# Side-chain swaps in a minibinder against bacterial transketolase

The target, a bacterial transketolase: MNYSQQEIQDLTQMAKRMRLAALDMTLSTGQGGAHLGGGMSCMEILAVLYGKVMKFDVQNPLNKERDRFLPSKNHCVLAHLPALAEVGYISREELCEFQKNGGRLTSYPKRPEIGLEYAGGSLGMALALGIGIALSARQQQKKNTIYVLLGDGELNEGSNWEAFMAAGHYRLNNLVAIIDRNHLAYDGNTEEVMGLESLQAKLESFRWQVSCCDGHKVESLLTAFADRAGHGPQVILADTVKGKGVSFMENRPEWHHHVLTQEQYEQAKKEIMES

The starting minibinder, 72 residues long: MKVDAEFFRRLREIARAHRSDRPEVVPIRAVAATVASGLANLDPEEIRAVLEFLAKGRTELARRLRRLLEES

The predicted pose of the binder on its target:
């Protein structure tokens, strides 16, 4: 996969617009709040996936040859829905229907017609589902790729490790996992709660190709996705910051889920626009 | 394989019957329950592939999944 400096700049601006959209969505929930910390950490990941890496057709969203995206990290919804809007699955205006009764965007729904393949939910489930989809695609000789986004905190779930082992065994070269490595689980720093390192060594021992990158640099992500040898499954270890882009959210556990006041919205918007 | 309402009823029954009070058992049952609840957009061949992957072990859950797949 080749990319230009213009494409890097366009995807960087896409992620910026996605951050602004996530603020609008969160503000529109009123007292409900939203998962801004988790959304902000994966903006560039989703921008790169939908803006360059994934093959899909918004005019034929159920195309059987489409690339598939399965979010195991359900807190990525504030990045995922803006990405769908950026590529035309939904309108930017529809994002303001987030969590509103009667809209298509209540919770994290399964709505394949607008690119939502998995209803988001229990941690540890999507990678095993992705294995099944990848095995079926291989059997049917399809050329599409299955992408699974994982949070690093969910790597305490044993089902993920069973899935990593199985995907390596089957040499699923049409399966790509992305780990949003932000070092913060719900209950604290991941290395203090249940240590994960070395993720690279562990995953390589299961026959995965590991590609490490800066998860907030579009060019680093693009390089990592292009680093596919094609002999087995790939995992992208994307180093990120929970709450990235807003000073009072970065690495702050309280922003896992939080109400956004008008003052906080305006300060965050200013910081994102000036970045 | 015929993936209809009866298939899902049996799958949900299998997933529920293997409930555990111990967290380390949850992942296998939770994947079967996720398929049973329709939370993922899977066609019948994809459902089969997921369940066949889950059915490779020697656990009672795996044996019941194999039986369901054979009888469907």
């Amino acid at each position: 996969m080749n990319y230009s400096q213009q494409e890097i700049q366009d995807l960087t601006q896409m992620a910026k617009r996605m951050r602004l959209a996530a603020l609008d969505m969160t503000l529109s929930t009123g007292q409900g709040g939203a998962h801004l910390g988790g959304g902000m950490s994966c903006m560039e990941i989703l921008a790169v996936l939908y803006g360059k890496v994934m093959k899909f057709d918004v005019q034929n969203p159920l195309n059987k040859e489409r690339d598939r995206f399965l979010p195991s990290k359900n807190h990525c919804v504030l990045a995922h829905l803006p990405a769908l809007a950026e590529v035309g699955y939904i309108s930017r205006e529809e994002l303001c229907e987030f969590q509103k009764n009667g809209g298509r965007l209540t919770s994290y729904p399964k709505r394949p017609e607008i690119g939502l393949e998995y209803a988001g939910g229990s941690l540890g489930m999507a990678l095993a589902l992705g294995i099944g989809i990848a095995l079926s695609a291989r059997q049917q000789q399809k050329k599409n790729t299955i992408y699974v986004l994982l949070g690093d905190g969910e790597l305490n779930e044993g089902s993920n490790w069973e899935a990593f082992m199985a995907a390596g065994h089957y040499r699923l070269n049409n399966l790509v996992a992305i780990i949003d490595r932000n070092h913060l689980a719900y209950d604290g720093n991941t290395e203090e709660v249940m240590g994960l390192e070395s993720l690279q060594a562990k995953l390589e021992s299961f026959r995965w190709q590991v590609s490490c990158c800066d998860g907030h640099k579009v060019e680093s992500l693009l390089t990592a996705f292009a680093d596919r040898a094609g002999h087995g499954p790939q995992v992208i270890l994307a180093d990120t910051v929970k709450g990235k882009g807003v000073s009072f959210m970065e690495n702050r556990p309280e922003w896992h889920h939080h109400v956004l006041t008008q003052e906080q919205y305006e300060q965050a918007k200013k910081e994102i626009m000036e970045s | 394989m015929k993936v209809d309402a009866e298939f899902f009823r049996r799958l949900r029954e299998i997933a529920r019957a293997h409930r555990s009070d111990r967290p380390e058992v949850v992942p296998i049952r939770a994947v079967a329950a996720t398929v049973a609840s329709g939370l993922a957009n899977l066609d019948p061949e994809e459902i089969r592939a997921v369940l066949e992957f889950l059915a490779k072990g020697r656990t009672e859950l795996a044996r019941r999944l194999r039986r369901l797949l054979e009888e469907s």

The site combined a helical surface with neighbouring loops. In the starting model, the binder's second helix rested on target Met125, Ala128 and Glu162, while its third helix covered the area around Gly132 and formed a salt bridge to target Arg68. Between those helices, a binder loop running from Gly38 to Leu42 lay along target Lys110, Glu117, Tyr118 and Ala119.

All structures and binding changes here come from computer predictions, and none was measured. Each mutant was built on the running best, initially the starting design, and compared with it.

## 1. Asn41Ser + Lys56Ile

With Asn41Ser + Lys56Ile, the binder was predicted to hold the target more loosely. Binder Asn41 had packed against target Lys110, Pro112 and Glu117 and hydrogen-bonded to Glu117, while Lys56, just past the third helix, only grazed target Tyr170. Serine may have been too short to fill in for asparagine, but the mutant could not be placed reliably enough to tell.

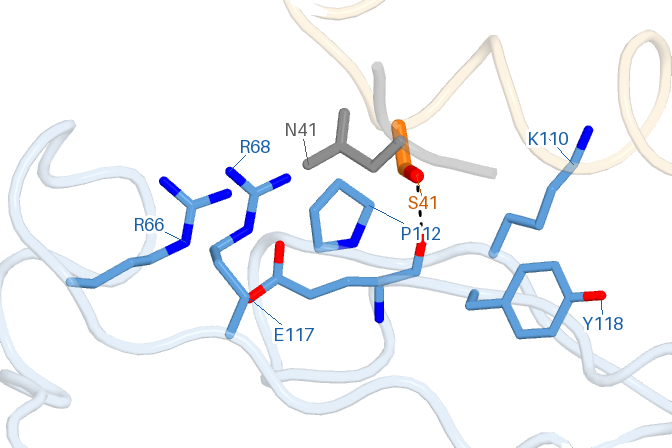
Asn41Ser, with the old side chain gray, the new one orange, and target residues including Lys110, Pro112 and Glu117 blue. In every panel, a dashed line is a polar contact in that particular model; only those that persist from model to model count as bonds in the text.

## 2. Leu39Ile + Phe53Ile

Upon Leu39Ile + Phe53Ile, the complex was expected to form less readily. Binder Leu39 had lain against target Tyr118 and Ala119, and Phe53 against Ala128, Ile131 and Ala166. Both swaps kept hydrophobic side chains, which suggests that shape mattered too, although the new contacts were uncertain.

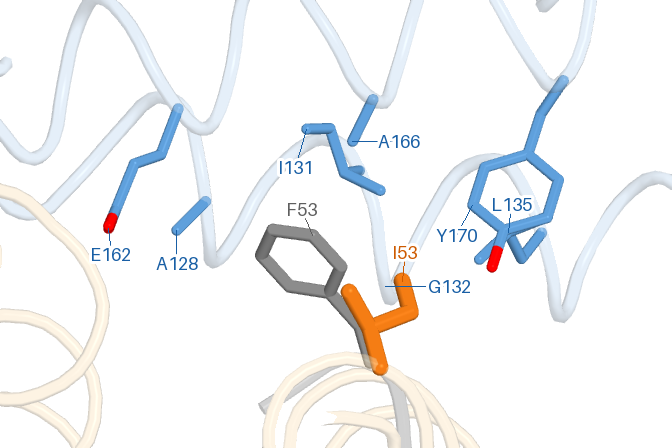
Phe53Ile laid onto the earlier pose, near target Ala128, Ile131 and Ala166.

## 3. Pro27Tyr + Glu46Thr + Val50Lys

Pro27Tyr + Glu46Thr + Val50Lys appeared to impair predicted binding severely. Binder Glu46 had supplied the salt bridge to target Arg68, Val50 had covered target Gly132, and Pro27 had made little contact. No dependable structure emerged, but losing a charge pair and pushing lysine onto a largely nonpolar surface are both plausible costs.

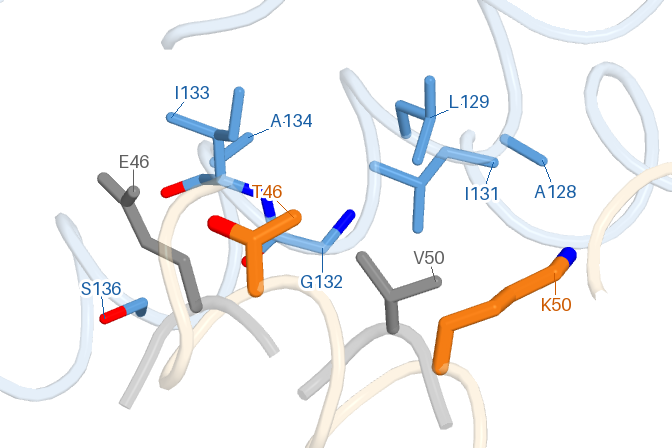
Glu46Thr and Val50Lys overlaid on the earlier pose, beside target Gly132, Ile133 and Ser136.

## 4. Ile28Tyr + Val50Phe + Lys56Arg

Against the running best, the Ile28Tyr + Val50Phe + Lys56Arg mutant lost on predicted affinity. Binder Ile28 had touched target Glu162, and Val50 had sat on Gly132. Each of the two contacting helices gained an aromatic ring, while position 56 stayed positive. With the mutant's placement unresolved, no single swap could be blamed.

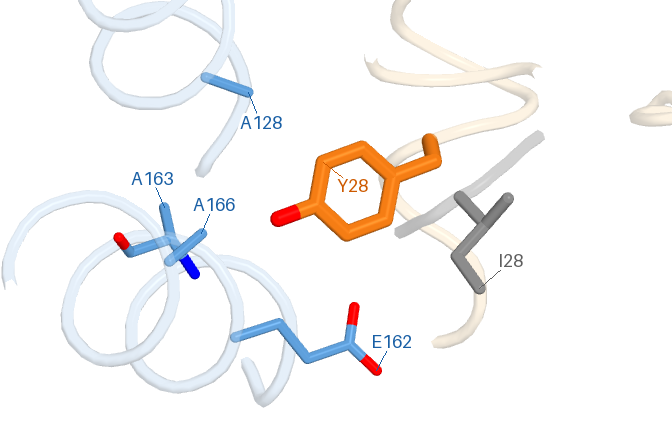
Ile28Tyr with target Ala128, Glu162, Ala163 and Ala166.

## 5. Ala30Tyr + Gly38Trp + Glu46Asp

Carrying Ala30Tyr + Gly38Trp + Glu46Asp, the design was modelled as binding far more loosely. Binder Ala30 had nestled against target Met125, and the Gly38 backbone had hydrogen-bonded to target Lys110. Large rings may have crowded these spots, and aspartate keeps the charge of Glu46 with less reach. There was no trustworthy pose to check either idea against.

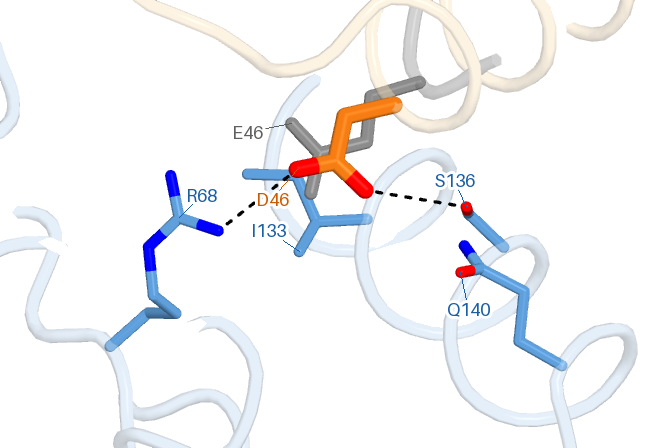
Glu46Asp with target Arg68, Ile133, Ser136 and Gln140.

## 6. Asn41Asp + Glu46Leu

After Asn41Asp + Glu46Leu, the complex was predicted to form less readily. Binder Asn41 had hydrogen-bonded to target Glu117, which an aspartate might repel, and leucine could not replace the salt bridge from Glu46 to target Arg68. Where the new side chains settled remained unclear.

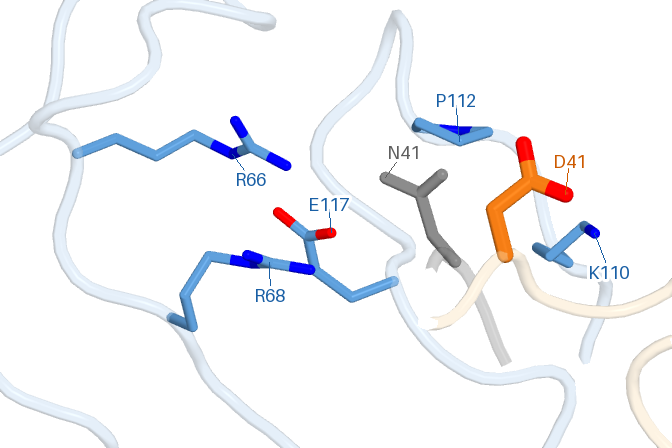
Asn41Asp placed on the earlier pose, near target Arg68, Lys110 and Glu117.

## 7. Ala40Leu + Glu46Lys + Lys56Arg

Ala40Leu + Glu46Lys + Lys56Arg appeared to weaken computed binding greatly. The swaps enlarged binder Ala40, which had touched target Tyr118, and reversed the charge facing target Arg68. Repulsion there is a likelier cause than the conservative change at peripheral position 56, though the prediction gave no firm geometry.

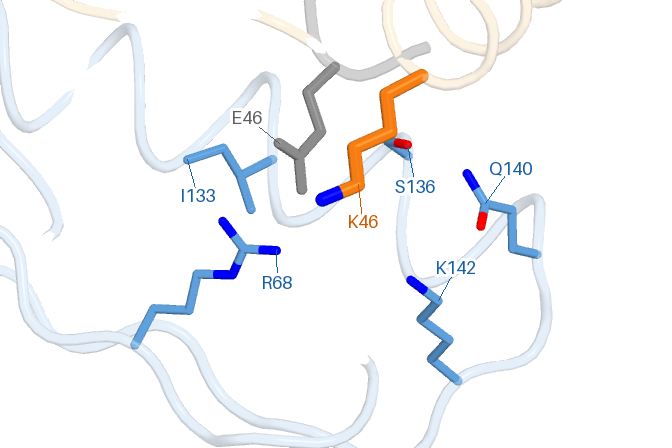
Glu46Lys with target Arg68, Ile133, Ser136 and Lys142.

## 8. Val50Phe + Lys56Glu

Compared with the running best, Val50Phe + Lys56Glu lost on modelled affinity. Binder Val50 had fitted over target Gly132, and Lys56 had only brushed target Tyr170. Either the added bulk or the reversed charge could have been responsible, and the binder's position was too uncertain to separate them.

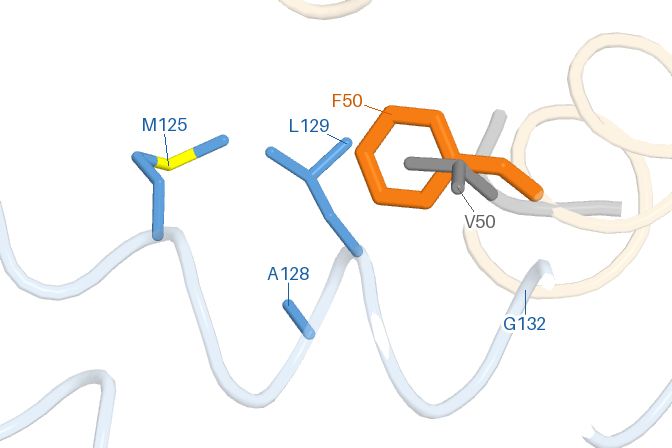
Val50Phe with target Met125, Ala128, Leu129 and Gly132.

## 9. Pro27Asp + Gly38Asp

With Pro27Asp + Gly38Asp, the binder was expected to grip the target more loosely. Binder Pro27 had scarcely reached target Ser159, whereas Gly38 had bonded through its backbone to Lys110. Glycine permits turns that other residues make with difficulty, so aspartate may have strained the loop. The mutant's own contacts could not be established.

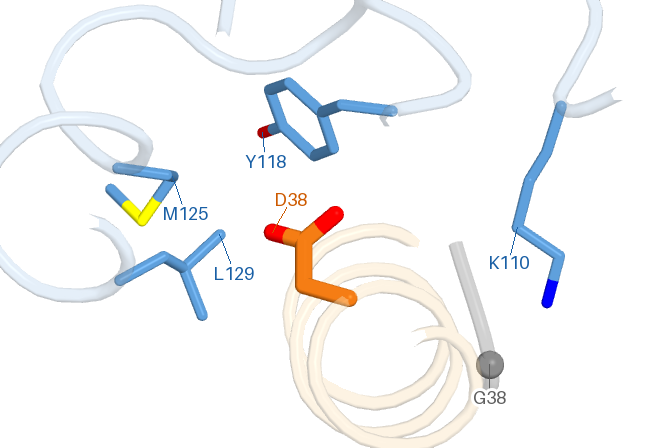
Gly38Asp superimposed on the earlier pose, with target Lys110, Tyr118, Met125 and Leu129.

## 10. Asn41Met + Glu46Asn + Phe53Gln

Upon Asn41Met + Glu46Asn + Phe53Gln, the complex was predicted to form much less readily. The binder gave up the amide that had bonded to target Glu117, the charge paired with target Arg68, and the ring lying on Ile131. These losses may have added up, but no convincing arrangement was found to show it.

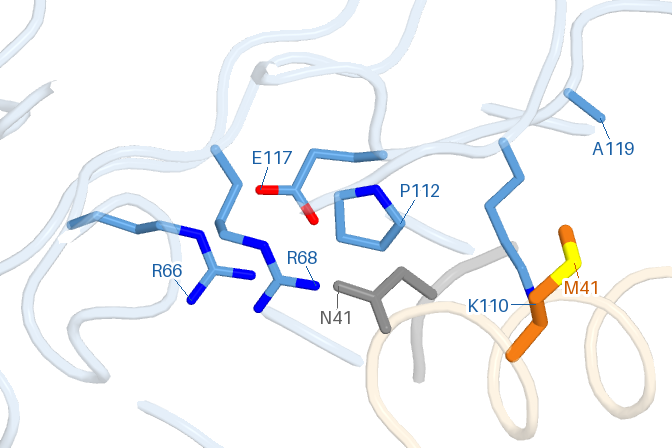
Asn41Met laid onto the earlier pose, among target Lys110, Pro112 and Glu117.

## 11. Pro27Ile + Ala30Leu + Glu46Ser

Pro27Ile + Ala30Leu + Glu46Ser appeared to impair modelled binding. The binder's second helix gained hydrophobic bulk, including where Ala30 had met target Met125, while serine removed the charge opposite target Arg68. The new interface was poorly defined, and any extra packing apparently did not cover the costs.

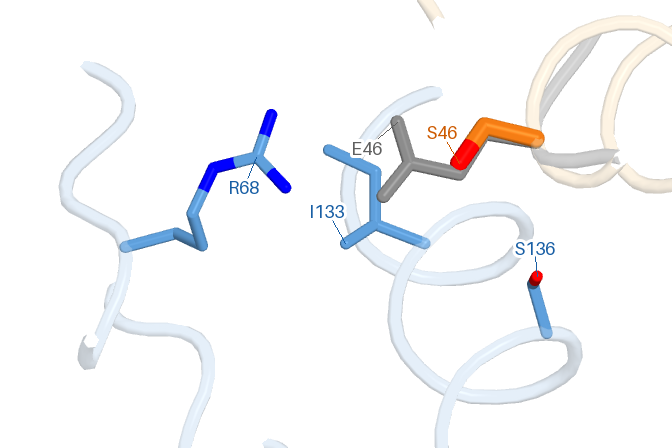
Glu46Ser set on the earlier pose, with target Arg68, Ile133 and Ser136.

## 12. Ala40Trp + Asn41Asp + Glu46Asn

Against the running best, Ala40Trp + Asn41Asp + Glu46Asn fell behind on computed affinity. Only the old contacts were reliable, and they suggest possible problems for each swap: crowding at target Tyr118, an acid facing target Glu117, and no salt bridge to target Arg68.

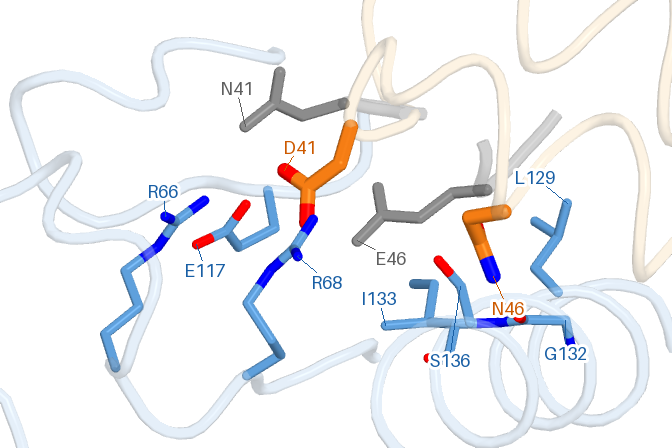
Asn41Asp and Glu46Asn overlaid on the earlier pose, near target Arg68, Glu117 and Ile133.

## 13. Ala40Leu + Glu45Thr

With Ala40Leu + Glu45Thr, the design was predicted to bind more loosely, leaving the starting design as the running best. Binder Glu45, in the third helix, had only skimmed target Ser136 and Gln140, while Ala40 had packed directly against Tyr118. That hints at limited room at position 40, though the swaps came together and the resulting pose was doubtful.

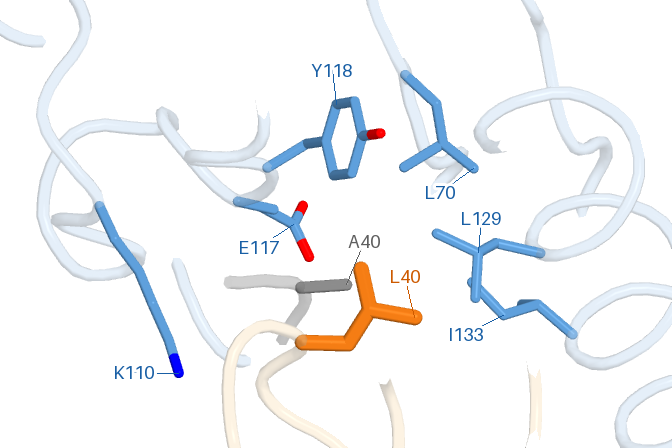
Ala40Leu with target Tyr118, Leu129 and Ile133.

## 14. Pro23Ala + Leu39Arg

Upon Pro23Ala + Leu39Arg, the complex was predicted to form far more readily, and this mutant became the running best. Binder Pro23, in the second helix, had made no lasting contact, but Ala23 packed against target His169 and Tyr170. Arg39 kept leucine's packing and backbone pairing with target Ala119, and added hydrogen bonds to Tyr118 and the Ala119 backbone.

The binder also shifted on the target. Its Glu24 backbone bonded to target Tyr170 and its Val26 met Ala128 and Glu162, while binder Ile28 left Glu162 and Val31 left Met125 and Ala128. Removing proline may have let the helix settle differently, and arginine's long, polar side chain may suit the target loop. Neither swap was tested alone.

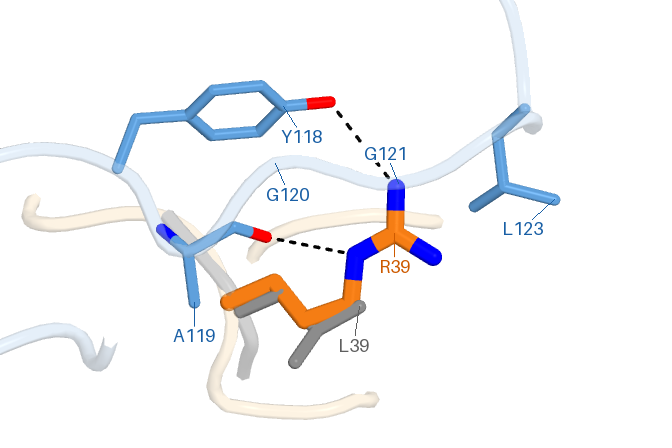
Leu39Arg with target Tyr118, Ala119 and Gly120.

## 15. Asn41Tyr + Val50Phe + Phe53Tyr

Asn41Tyr + Val50Phe + Phe53Tyr appeared to improve predicted binding, and all three swaps were carried forward. Binder Tyr41 lost asparagine's side-chain bond to target Glu117 but kept the backbone bonds and packing, and reached target Leu62. Phe50 covered target Gly132, Leu135 and Ser136, as valine had. Tyr53 retained the packing on target Leu135, Arg138, Gln139 and Tyr170, adding a hydrogen bond to Arg138.

Elsewhere, binder Glu45 gained a salt bridge to target Lys64 and Ala40 packed on Tyr118. The Arg39 side chain lost its bond to the target's Ala119 backbone, and the Ala40 backbone lost one to Lys110. Val50Phe had featured in two losing mutants, so its effect may depend on the pose, or its companions may have supplied the gain.

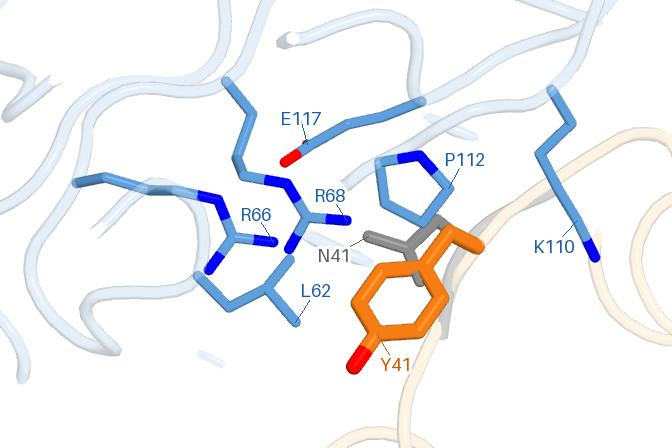
Asn41Tyr with target Leu62, Lys110, Pro112 and Glu117.

## 16. Ala40Ser + Tyr41Thr

Against the running best, the Ala40Ser + Tyr41Thr mutant roughly tied on predicted affinity and was not kept. Binder Thr41 no longer reached target Leu62, but hydrogen-bonded to target Arg68 and Glu117 and preserved the backbone pairing with Glu117. Ser40 traded packing on target Tyr118 for a backbone bond to Lys110, and binder Thr34 picked up target Leu129. The new contacts seem to have balanced the lost packing.

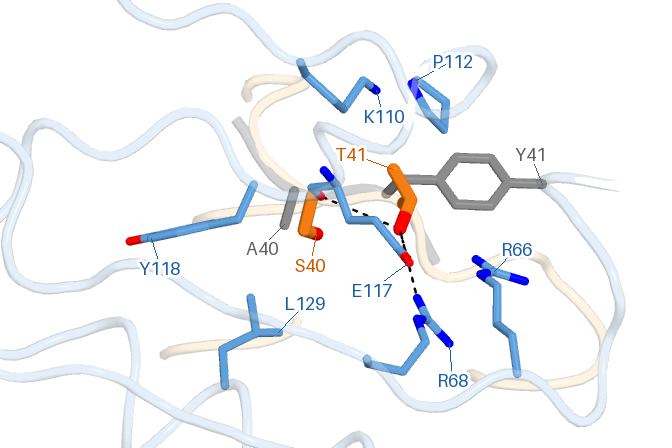
Tyr41Thr and Ala40Ser with target Arg68, Lys110, Glu117 and Leu129.

## 17. Gly38Trp + Leu42Ala

With Gly38Trp + Leu42Ala, the binder was predicted to hold the target far more loosely, so the running best stood. Binder Leu42 had packed on target Ile133, whereas Ala42 found no stable partner. Trp38 lay on target Leu129, Gly132 and Ile133, without glycine's backbone bond to Lys110.

The binder moved, and although its Ala40 and Tyr41 gained contacts, Ala23 and Glu24 lost their hold on the target's His169 and Tyr170 patch. The bulky ring may have displaced the binder, or trimming leucine may have removed a support.

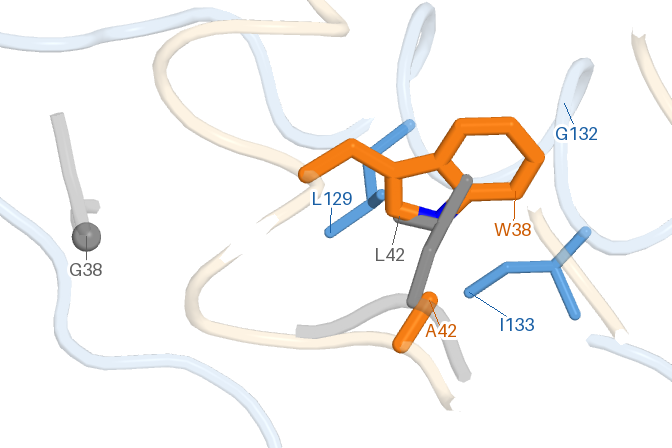
Gly38Trp and Leu42Ala, with the old binder laid onto the new pose, beside target Leu129, Gly132 and Ile133.

## The overall best design

Mutant 15 was the best design, carrying Pro23Ala + Leu39Arg + Asn41Tyr + Val50Phe + Phe53Tyr. It was predicted to bind far better than the starting design, with a confidently modelled interface.

Its sequence: MKVDAEFFRRLREIARAHRSDRAEVVPIRAVAATVASGRAYLDPEEIRAFLEYLAKGRTELARRLRRLLEES

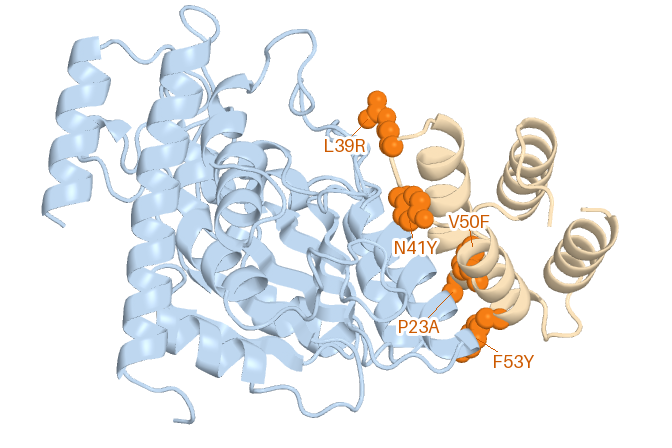
The whole final complex, with the target pale blue, the binder pale orange and the side chains that differ from the start as orange spheres.

## What this target wants from a binder

The predictions favored a binder loop whose backbone pairs with target Glu117 and Ala119. The best version had glycine at 38, arginine at 39, a small residue at 40 and leucine at 42 against target Ile133. Position 41 could use tyrosine for packing or, alongside Ser40, threonine for hydrogen bonding.

On the binder's second helix, they favored alanine at 23 against target His169 and Tyr170, with compact Val26 and Ala30 over target Ala128. On the third, the preferred design had acids at 45 and 46 facing target Lys64 and Arg68, phenylalanine at 50 over Gly132, and tyrosine at 53 reaching Arg138.

The predictions argued against replacing binder Gly38 or Glu46, putting bulk at 40, or putting aspartate at 41. Every mutant with one of those changes lost, although each also carried other swaps, so these are trends across combinations and no single swap's effect was isolated.